The target was a HicA family addiction module toxin from Cyanophyceae: MPKLPRISGSEAVKALGRMGFYLDRQTGSHAVLKKPLVNESEEPCGEVVCVVPLHRELKTGTLAGVLKQAQVNPEEFISNL

The starting antibody Fv, numbered sequentially along each chain: VH: QVQLQESGPGLVKPSETLSLTCTVSGFSISRYFWHWVRQAPGKGLEWLGVILSNGITKYNTPFTSRLTISVDTSKNQFSLKLSSVTAADTAVYYCARSPGMDALHWGQGTLVTVSS VL: EIVLTQSPDFQSVTPKEKVTITCRASQSLLADLHWYQQKPDQSPKLLIKHDSTLASGIPSRFSGSGSGTDFTLTINSLEAEDAATYYCQQYSQFPYTFGQGTKLEIK

Structure prediction before any mutation:
């Protein structure tokens, strides 16, 4: 388990964007991101949704929660910063 | 090696439908975002729309009533149809790929002229 | 819709000079900004990704900087082969948009 950095909400949004998420909407101080999913047969199977607080610095517990919601590997996320 | 190749008629009559296909090689069409972008002669780049891997489409506002983007997964192709064309739709049309909110990888482009 | 305004629209430049191109977004961007180079009769080519990262094969005389609403592409010591049109692009929200372009010509 890699140690998560202290990054901004904006930096987290950018990293997730590089991983196939798109911005669905911004609701005040939060960004709602979505990623289309496909199954092993490469057929559509829904979307993953995550909500990123747009703080100047995310606590590592908050970032961990975002990554869990996004269903992304933390090492892969860090490589996209 | 060409990974995105546009094809279709180079001449389309006014009021008819412009139809183009992008053939994708080296990538599964189900795993990326697939874009169409055009450039009128001597003008800038204009994003037309995208189809996402789950079939959702997003179109640029001026084109929402005339544009259809679709995918044929069995042929690893995606396509553009632009209805009711005029001379203003004369442009080089590019297909492009992106892995989400990230940079475009461009096809070769194909000129489509709208003329009688 | 996010409007990207580039400056200048056109510049005639002498080789080895420093060139600065700006891109101003109509609102703060939540996603990366990219720069493309387009030479006559060619497809656009990725030049700078993720605001400031050089794309593969791009000479180090190119650099990108900026965040939020203000972004800059710099060419330190222009070469004749850099005569092209340069575009910024935002992916912060649909519809995705490009700047109007900056054409550089060699004197």
């Amino acid at each position: 388990m890699p140690k998560l950095p202290r990054i901004s909400g904006s930096e987290a949004v950018k990293a997730l964007g590089r991983m196939g998420f798109y911005l669905d909407r911004q609701t005040g101080s939060h960004a709602v991101l979505k990623k289309p999913l496909v199954n092993e047969s490469e057929e559509p199977c829904g979307e993953v949704v995550c909500v990123v607080p747009l703080h100047r610095e995310l606590k590592t517990g908050t970032l961990a929660g975002v990554l869990k919601q996004a269903q992304v590997n933390p090492e892969e996320f860090i490589s996209n910063l | 090696q060409v990974q995105l190749q546009e094809s279709g008629p180079g001449l389309v009559k006014p009021s008819e439908t412009l139809s183009l296909t992008c053939t994708v090689s080296g990538f599964s069409i189900s795993r990326y975002f697939w874009h169409w972008v055009r450039q009128a002669p001597g003008k800038g780049l204009e994003w037309l729309g995208v189809i996402l891997s789950n079939g959702i489409t997003k179109y640029n506002t001026p084109f929402t009533s005339r544009l259809t983007i679709s995918v044929d997964t069995s042929k690893n192709q995606f396509s553009l149809k632009l209805s009711s064309v005029t001379a203003a739709d004369t442009a080089v049309y590019y297909c492009a790929r992106s892995p989400g909110m990230d940079a475009l990888h461009w096809g070769q482009g194909t000129l489509v002229t709208v003329s009688s | 819709e996010i409007v990207l305004t580039q400056s200048p629209d056109f510049q005639s430049v002498t080789p080895k000079e420093k060139v600065t191109i700006t891109c101003r977004a109509s609102q703060s961007l939540l996603a990366d900004l990219h720069w493309y180079q387009q030479k006559p009769d060619q497809s656009p080519k990725l030049l700078i990704k993720h605001d400031s990262t050089l794309a593969s094969g791009i000479p180090s005389r190119f650099s990108g900087s900026g965040s939020g609403t203000d972004f800059t592409l710099t060419i330190n010591s222009l070469e004749a082969e850099d005569a092209a049109t340069y575009y910024c692009q935002q992916y912060s929200q649909f519809p995705y948009t490009f700047g109007q372009g900056t054409k550089l010509e060699i004197k």

All structures and binding outcomes here were predicted by computer, and none came from an assay.

## Variant 1

Honestly, the VL L30S plus VL D32E mutant looked like a big step backward in predicted binding, so the starting design stayed the baseline. VL L30 had rested against target L23 and L54, while VL D32 touched target K14 and formed a salt bridge with target R18. The variant had no reliable pose, so I couldn't say whether the smaller polar residue, the longer acid or both were responsible.

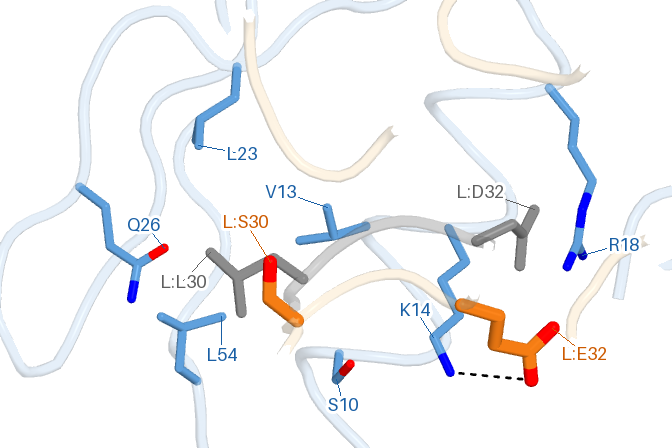
VL L30S and D32E near target K14, R18, L23 and L54, with old side chains gray, new ones orange and target residues blue. Each close-up shows one of several predicted models, with close polar atoms joined by dashes; the text follows the consensus of the predictions, so the two can differ.

## Variant 2

With VH I56Y, the binder's modelled hold on the target was essentially unchanged. The isoleucine had only grazed target Y22 and E47, whereas tyrosine packed against Y22. That added aromatic contact brought no evident benefit, and the swap was dropped.

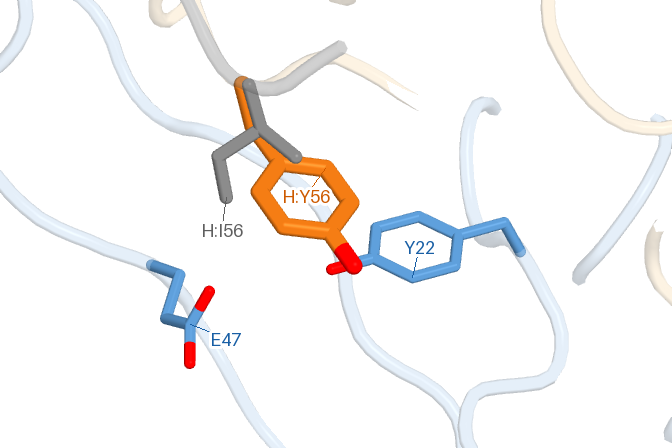
VH I56Y beside target Y22 and E47.

## Variant 3

The variant with VH M101Y and VL H50Q underperformed the baseline in predicted binding. VH M101, in CDR-H3, had nestled among target G17, F21, Y22 and L23, with a backbone hydrogen bond to G17. Tyrosine kept only the F21 and Y22 packing. VL Q50 still met target R18 as the histidine had, which made VH M101Y the likelier culprit, though neither swap was tested alone.

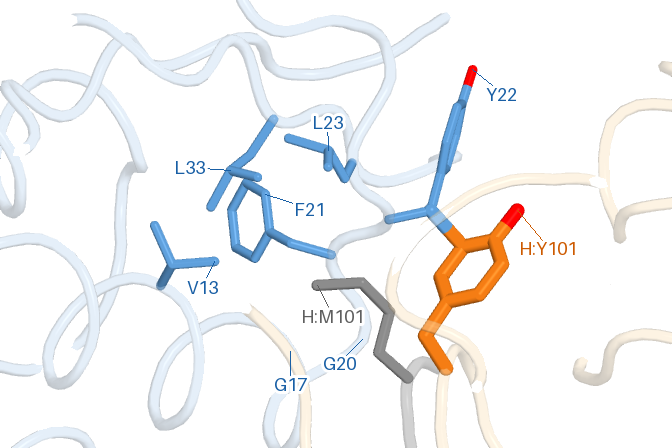
VH M101Y among target G17, F21, Y22 and L23.

## Variant 4

Introducing VL D32Q lowered predicted binding. Glutamine still lay against target K14, but a neutral amide could not replace the aspartate's salt bridge to target R18. This single swap suggested that the negative charge mattered here.

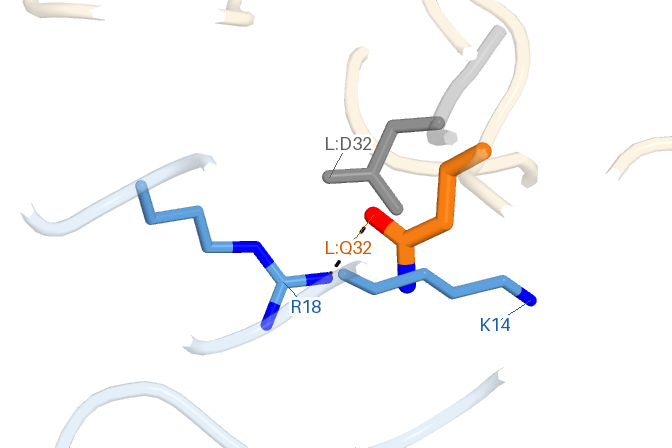
VL D32Q next to target K14 and R18.

## Variant 5

Set against the baseline, VH G100D with VL L30F gave far inferior computed binding. VH G100 had skimmed target G17, G20 and F21, and VL L30 had contacted target L23 and L54. Either larger side chain might have crowded the interface, but without a trustworthy pose that remained a guess.

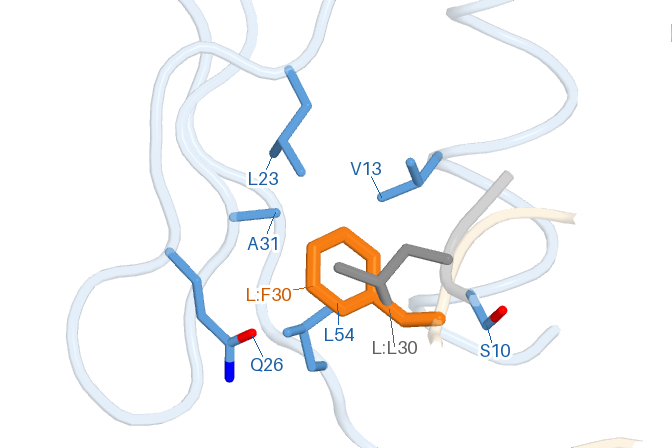
VL L30F near target L23 and L54.

## Variant 6

The binder bearing VH F33Y and VH N54D was predicted to perform like the baseline, which stayed in place. VH Y33 preserved the packing on target Y22 and P36 and added a hydrogen bond to the target G20 backbone. VH D54 kept target P36 and reached P44, but traded a hydrogen bond to target E47 for a close approach of like charges. A gain and a loss may have cancelled, or both may have been minor.

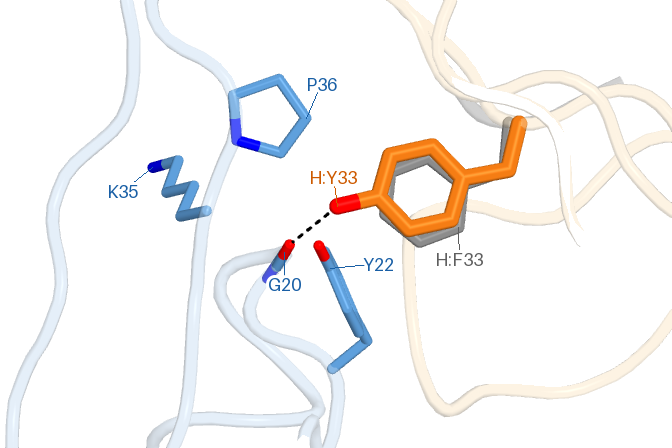
VH F33Y with target G20, Y22 and P36.

## Variant 7

Frankly, the VL D51G mutant looked like a major setback for predicted binding. Glycine removed the CDR-L2 carboxylate that had paired with target K14, and no dependable pose emerged. The lost salt bridge was the simplest explanation, although glycine could also have loosened the loop.

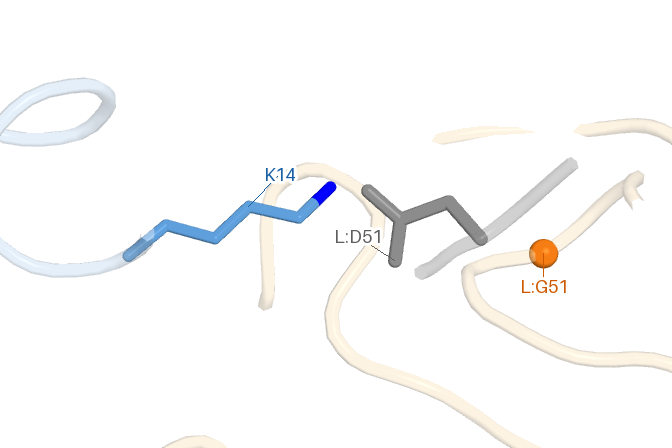
VL D51G beside target K14.

## Variant 8

With VH S53Y and VL A31D, the binder's computed grip was much weaker. Both original residues had made only glancing contact. VH Y53 now packed against target P36 and V38 and hydrogen-bonded to the P36 backbone, while VL D31 leaned on target K14.

Other contacts appeared nearby, but VH F33 lost target Y22 and P36, and VH S28 lost its hydrogen bond to target E42. My reading was that the new contacts displaced more useful ones.

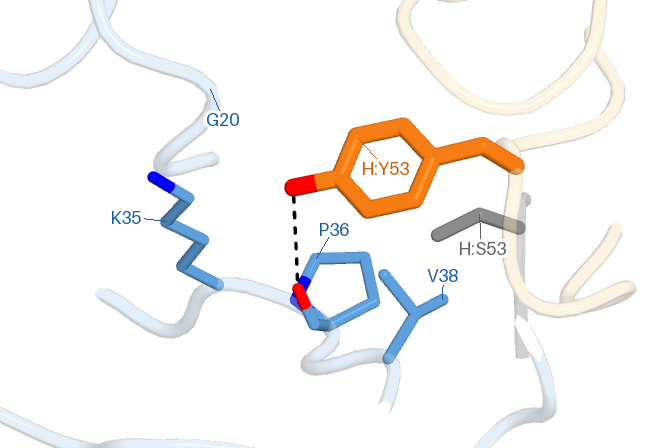
VH S53Y near target P36 and V38.

## Variant 9

Predicted binding of the VH W34L plus VL Q93F variant beat the baseline, and both swaps were carried forward. In CDR-L3, glutamine had barely reached target L23, whereas phenylalanine packed against it, a sensible pairing of nonpolar side chains. VH position 34 had no stable target contact before or after. It could still have acted by reshaping CDR-H1, so neither swap earned sole credit.

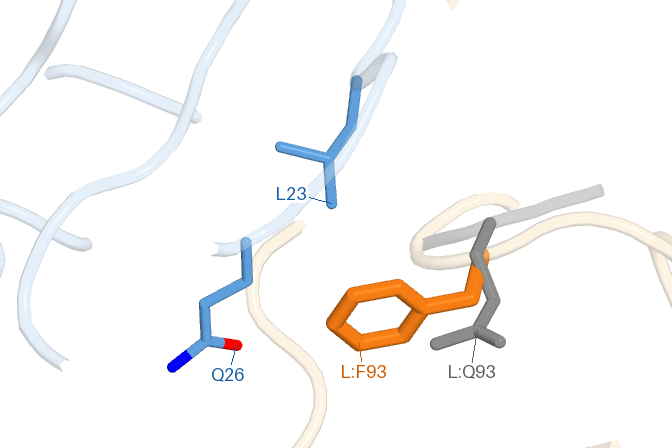
VL Q93F with target L23 and Q26.

## Variant 10

Introducing VH P99T and VL D32L reduced expected binding relative to the new baseline. Threonine, like proline, only brushed target G17, R18 and G20. VL L32 retained contact with target K14 but gave up the salt bridge to target R18, a plausible cause given VL D32Q. The VH S28 hydrogen bond to target E42 and the VH M101 packing on target F21 also disappeared.

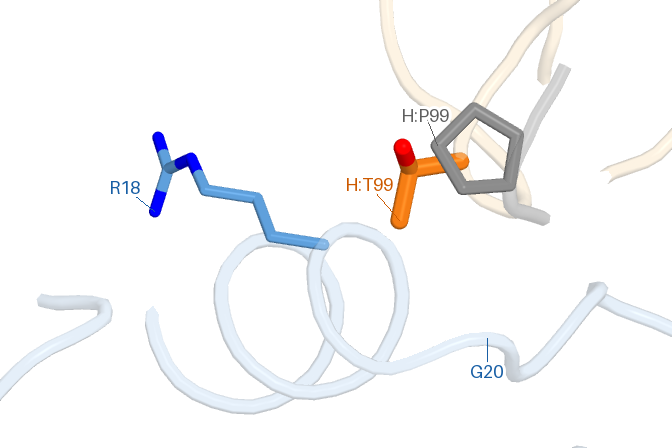
VH P99T beside target R18 and G20.

## Variant 11

When VL L30H plus VL D51R was compared with the baseline, its modelled binding proved far poorer. The binder adopted a different pose, with VL H30 meeting target R18 and N80 instead of the leucine's partners, target L23 and L54. VL R51 had no lasting target contact. Putting a positive charge where an acid had paired with target K14 probably hurt, and losing the leucine may have compounded it.

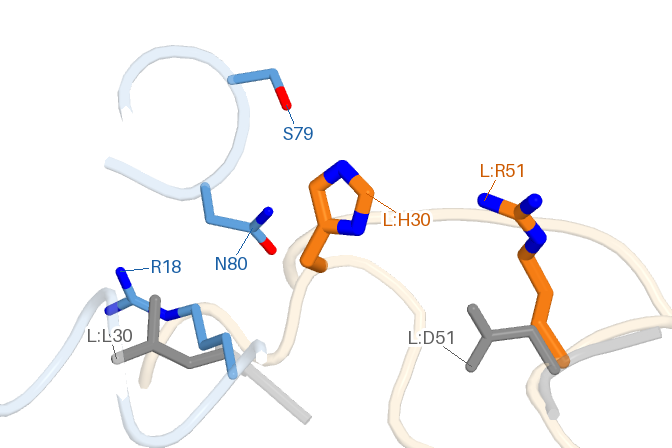
VL L30H and D51R with target R18, S79 and N80, the old binder overlaid on the new pose.

## Variant 12

The binder bearing VH M101W fell far short of the baseline in predicted binding. Tryptophan kept the methionine's packing partners and added target V13 and L33. However, the baseline's backbone hydrogen bonds from this position to target G17 and F21 vanished, and VH L52 came off target P36. As with tyrosine earlier, a bulky ring seemed to keep the loop's backbone from seating where flexible methionine allowed it to.

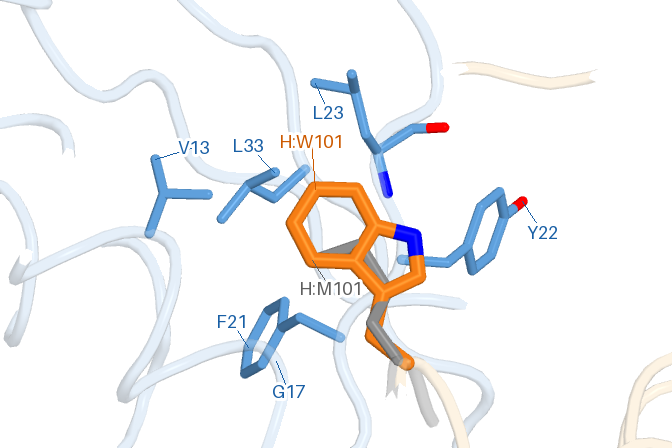
VH M101W among target V13, G17, F21, Y22, L23 and L33.

## Variant 13

The VH L52F mutant looked like an improvement in predicted binding, and it became the baseline. This CDR-H2 position still packed against target Y22 and P36, but a flat aromatic face plausibly suited those rings better than leucine did. Nearby, VH F33 picked up target G20 and F21, and VH K58 formed a salt bridge with target D24, although VH M101 lost its backbone hydrogen bond to target F21.

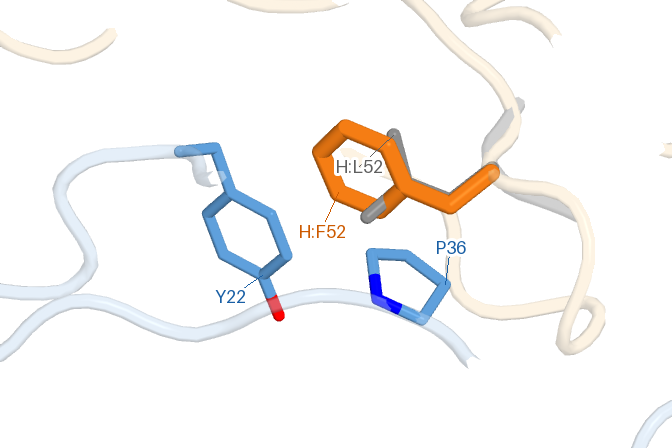
VH L52F against target Y22 and P36.

## Variant 14

In the VL D32W plus VL S92M variant, the predicted hold on the target was far weaker. VL W32 lay against target V13 and K14, and VL M92 turned a faint touch on target L23 into real packing. Despite these and other gains, the salt bridge to target R18 was gone, as were the hydrogen bonds from VH S28 and S30 to target E42. Extra nonpolar contact apparently could not make up for them.

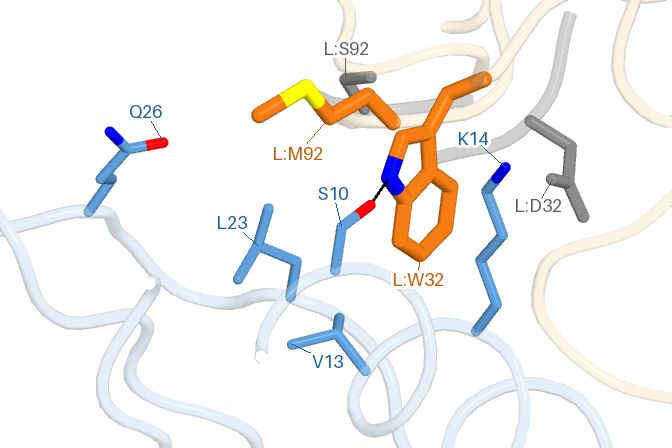
VL D32W and S92M near target V13, K14 and L23, the old binder overlaid on the new pose.

## Variant 15

The VH N54D plus VH P99K variant outperformed the baseline in computed binding, so both swaps were kept. Lysine packed against target M19, which proline had scarcely reached. VH D54 stayed on target P36 but again replaced the hydrogen bond to target E47 with a like-charge encounter.

Elsewhere, VL L30 regained target L23, while VH K58 lost its salt bridge and VH F33 left target G20. The lysine seemed the likelier contributor, perhaps through its long aliphatic stem, but no variant isolated it.

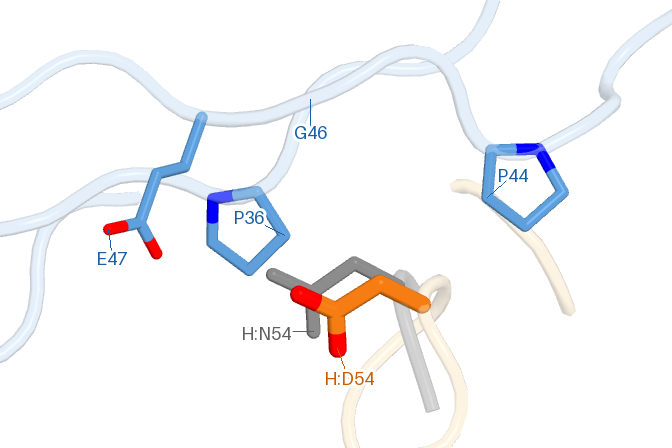
VH N54D near target P36, P44 and E47.

## Variant 16

Introducing VL A31G and VL F93S left predicted binding about the same, and neither was adopted. Glycine, like alanine, hardly touched target K14, while serine lost the phenylalanine's packing on target L23 and Q26. The contacts didn't explain why that was tolerated, and the result cautioned against crediting VL Q93F alone for the earlier gain.

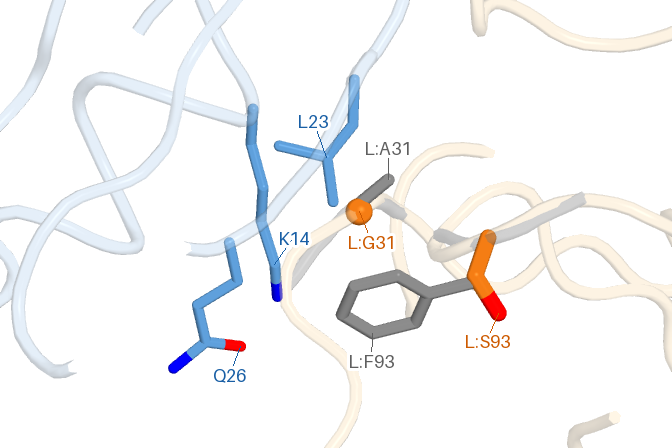
VL F93S and A31G with target K14, L23 and Q26.

## The best design and what the predictions favored

The best design carried VH W34L, L52F, N54D and P99K plus VL Q93F. It had a confidently modelled interface and was predicted to bind far better than the start.

Its sequence: VH: QVQLQESGPGLVKPSETLSLTCTVSGFSISRYFLHWVRQAPGKGLEWLGVIFSDGITKYNTPFTSRLTISVDTSKNQFSLKLSSVTAADTAVYYCARSKGMDALHWGQGTLVTVSS VL: EIVLTQSPDFQSVTPKEKVTITCRASQSLLADLHWYQQKPDQSPKLLIKHDSTLASGIPSRFSGSGSGTDFTLTINSLEAEDAATYYCQQYSFFPYTFGQGTKLEIK

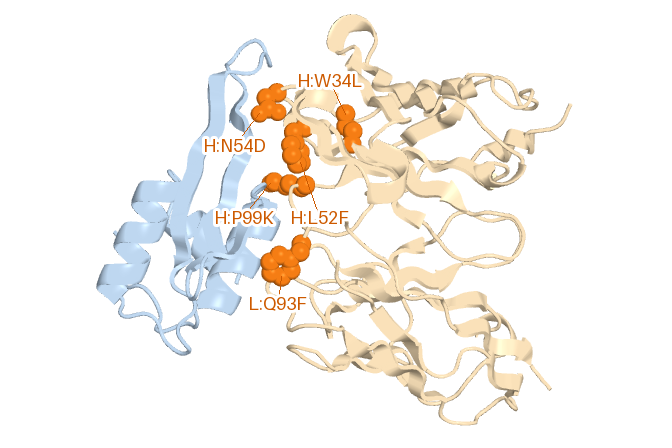
The whole final complex, with the target pale blue, the binder pale orange and side chains that differ from the start as orange spheres.

Against the target's basic helix, the predictions favored aspartates at VL 32 and VL 51, paired with target R18 and K14 respectively. Across the neighboring nonpolar surface, they favored methionine at VH 101, with its backbone bonded to target G17, and aromatic rings at VH 33 and VH 52 against target Y22 and P36.

The best design also retained VL L30 on target L23 and L54, VL F94 on target Y22, and VH S28, S30 and R31 as polar partners for target E42, though none was varied alone. Lysine at VH 99 looked useful against target M19, while the ring at VL 93 seemed dispensable.

The predictions argued against removing either VL aspartate, putting a large ring at VH 101, or adding bulk that gained local packing at the expense of established salt bridges and hydrogen bonds.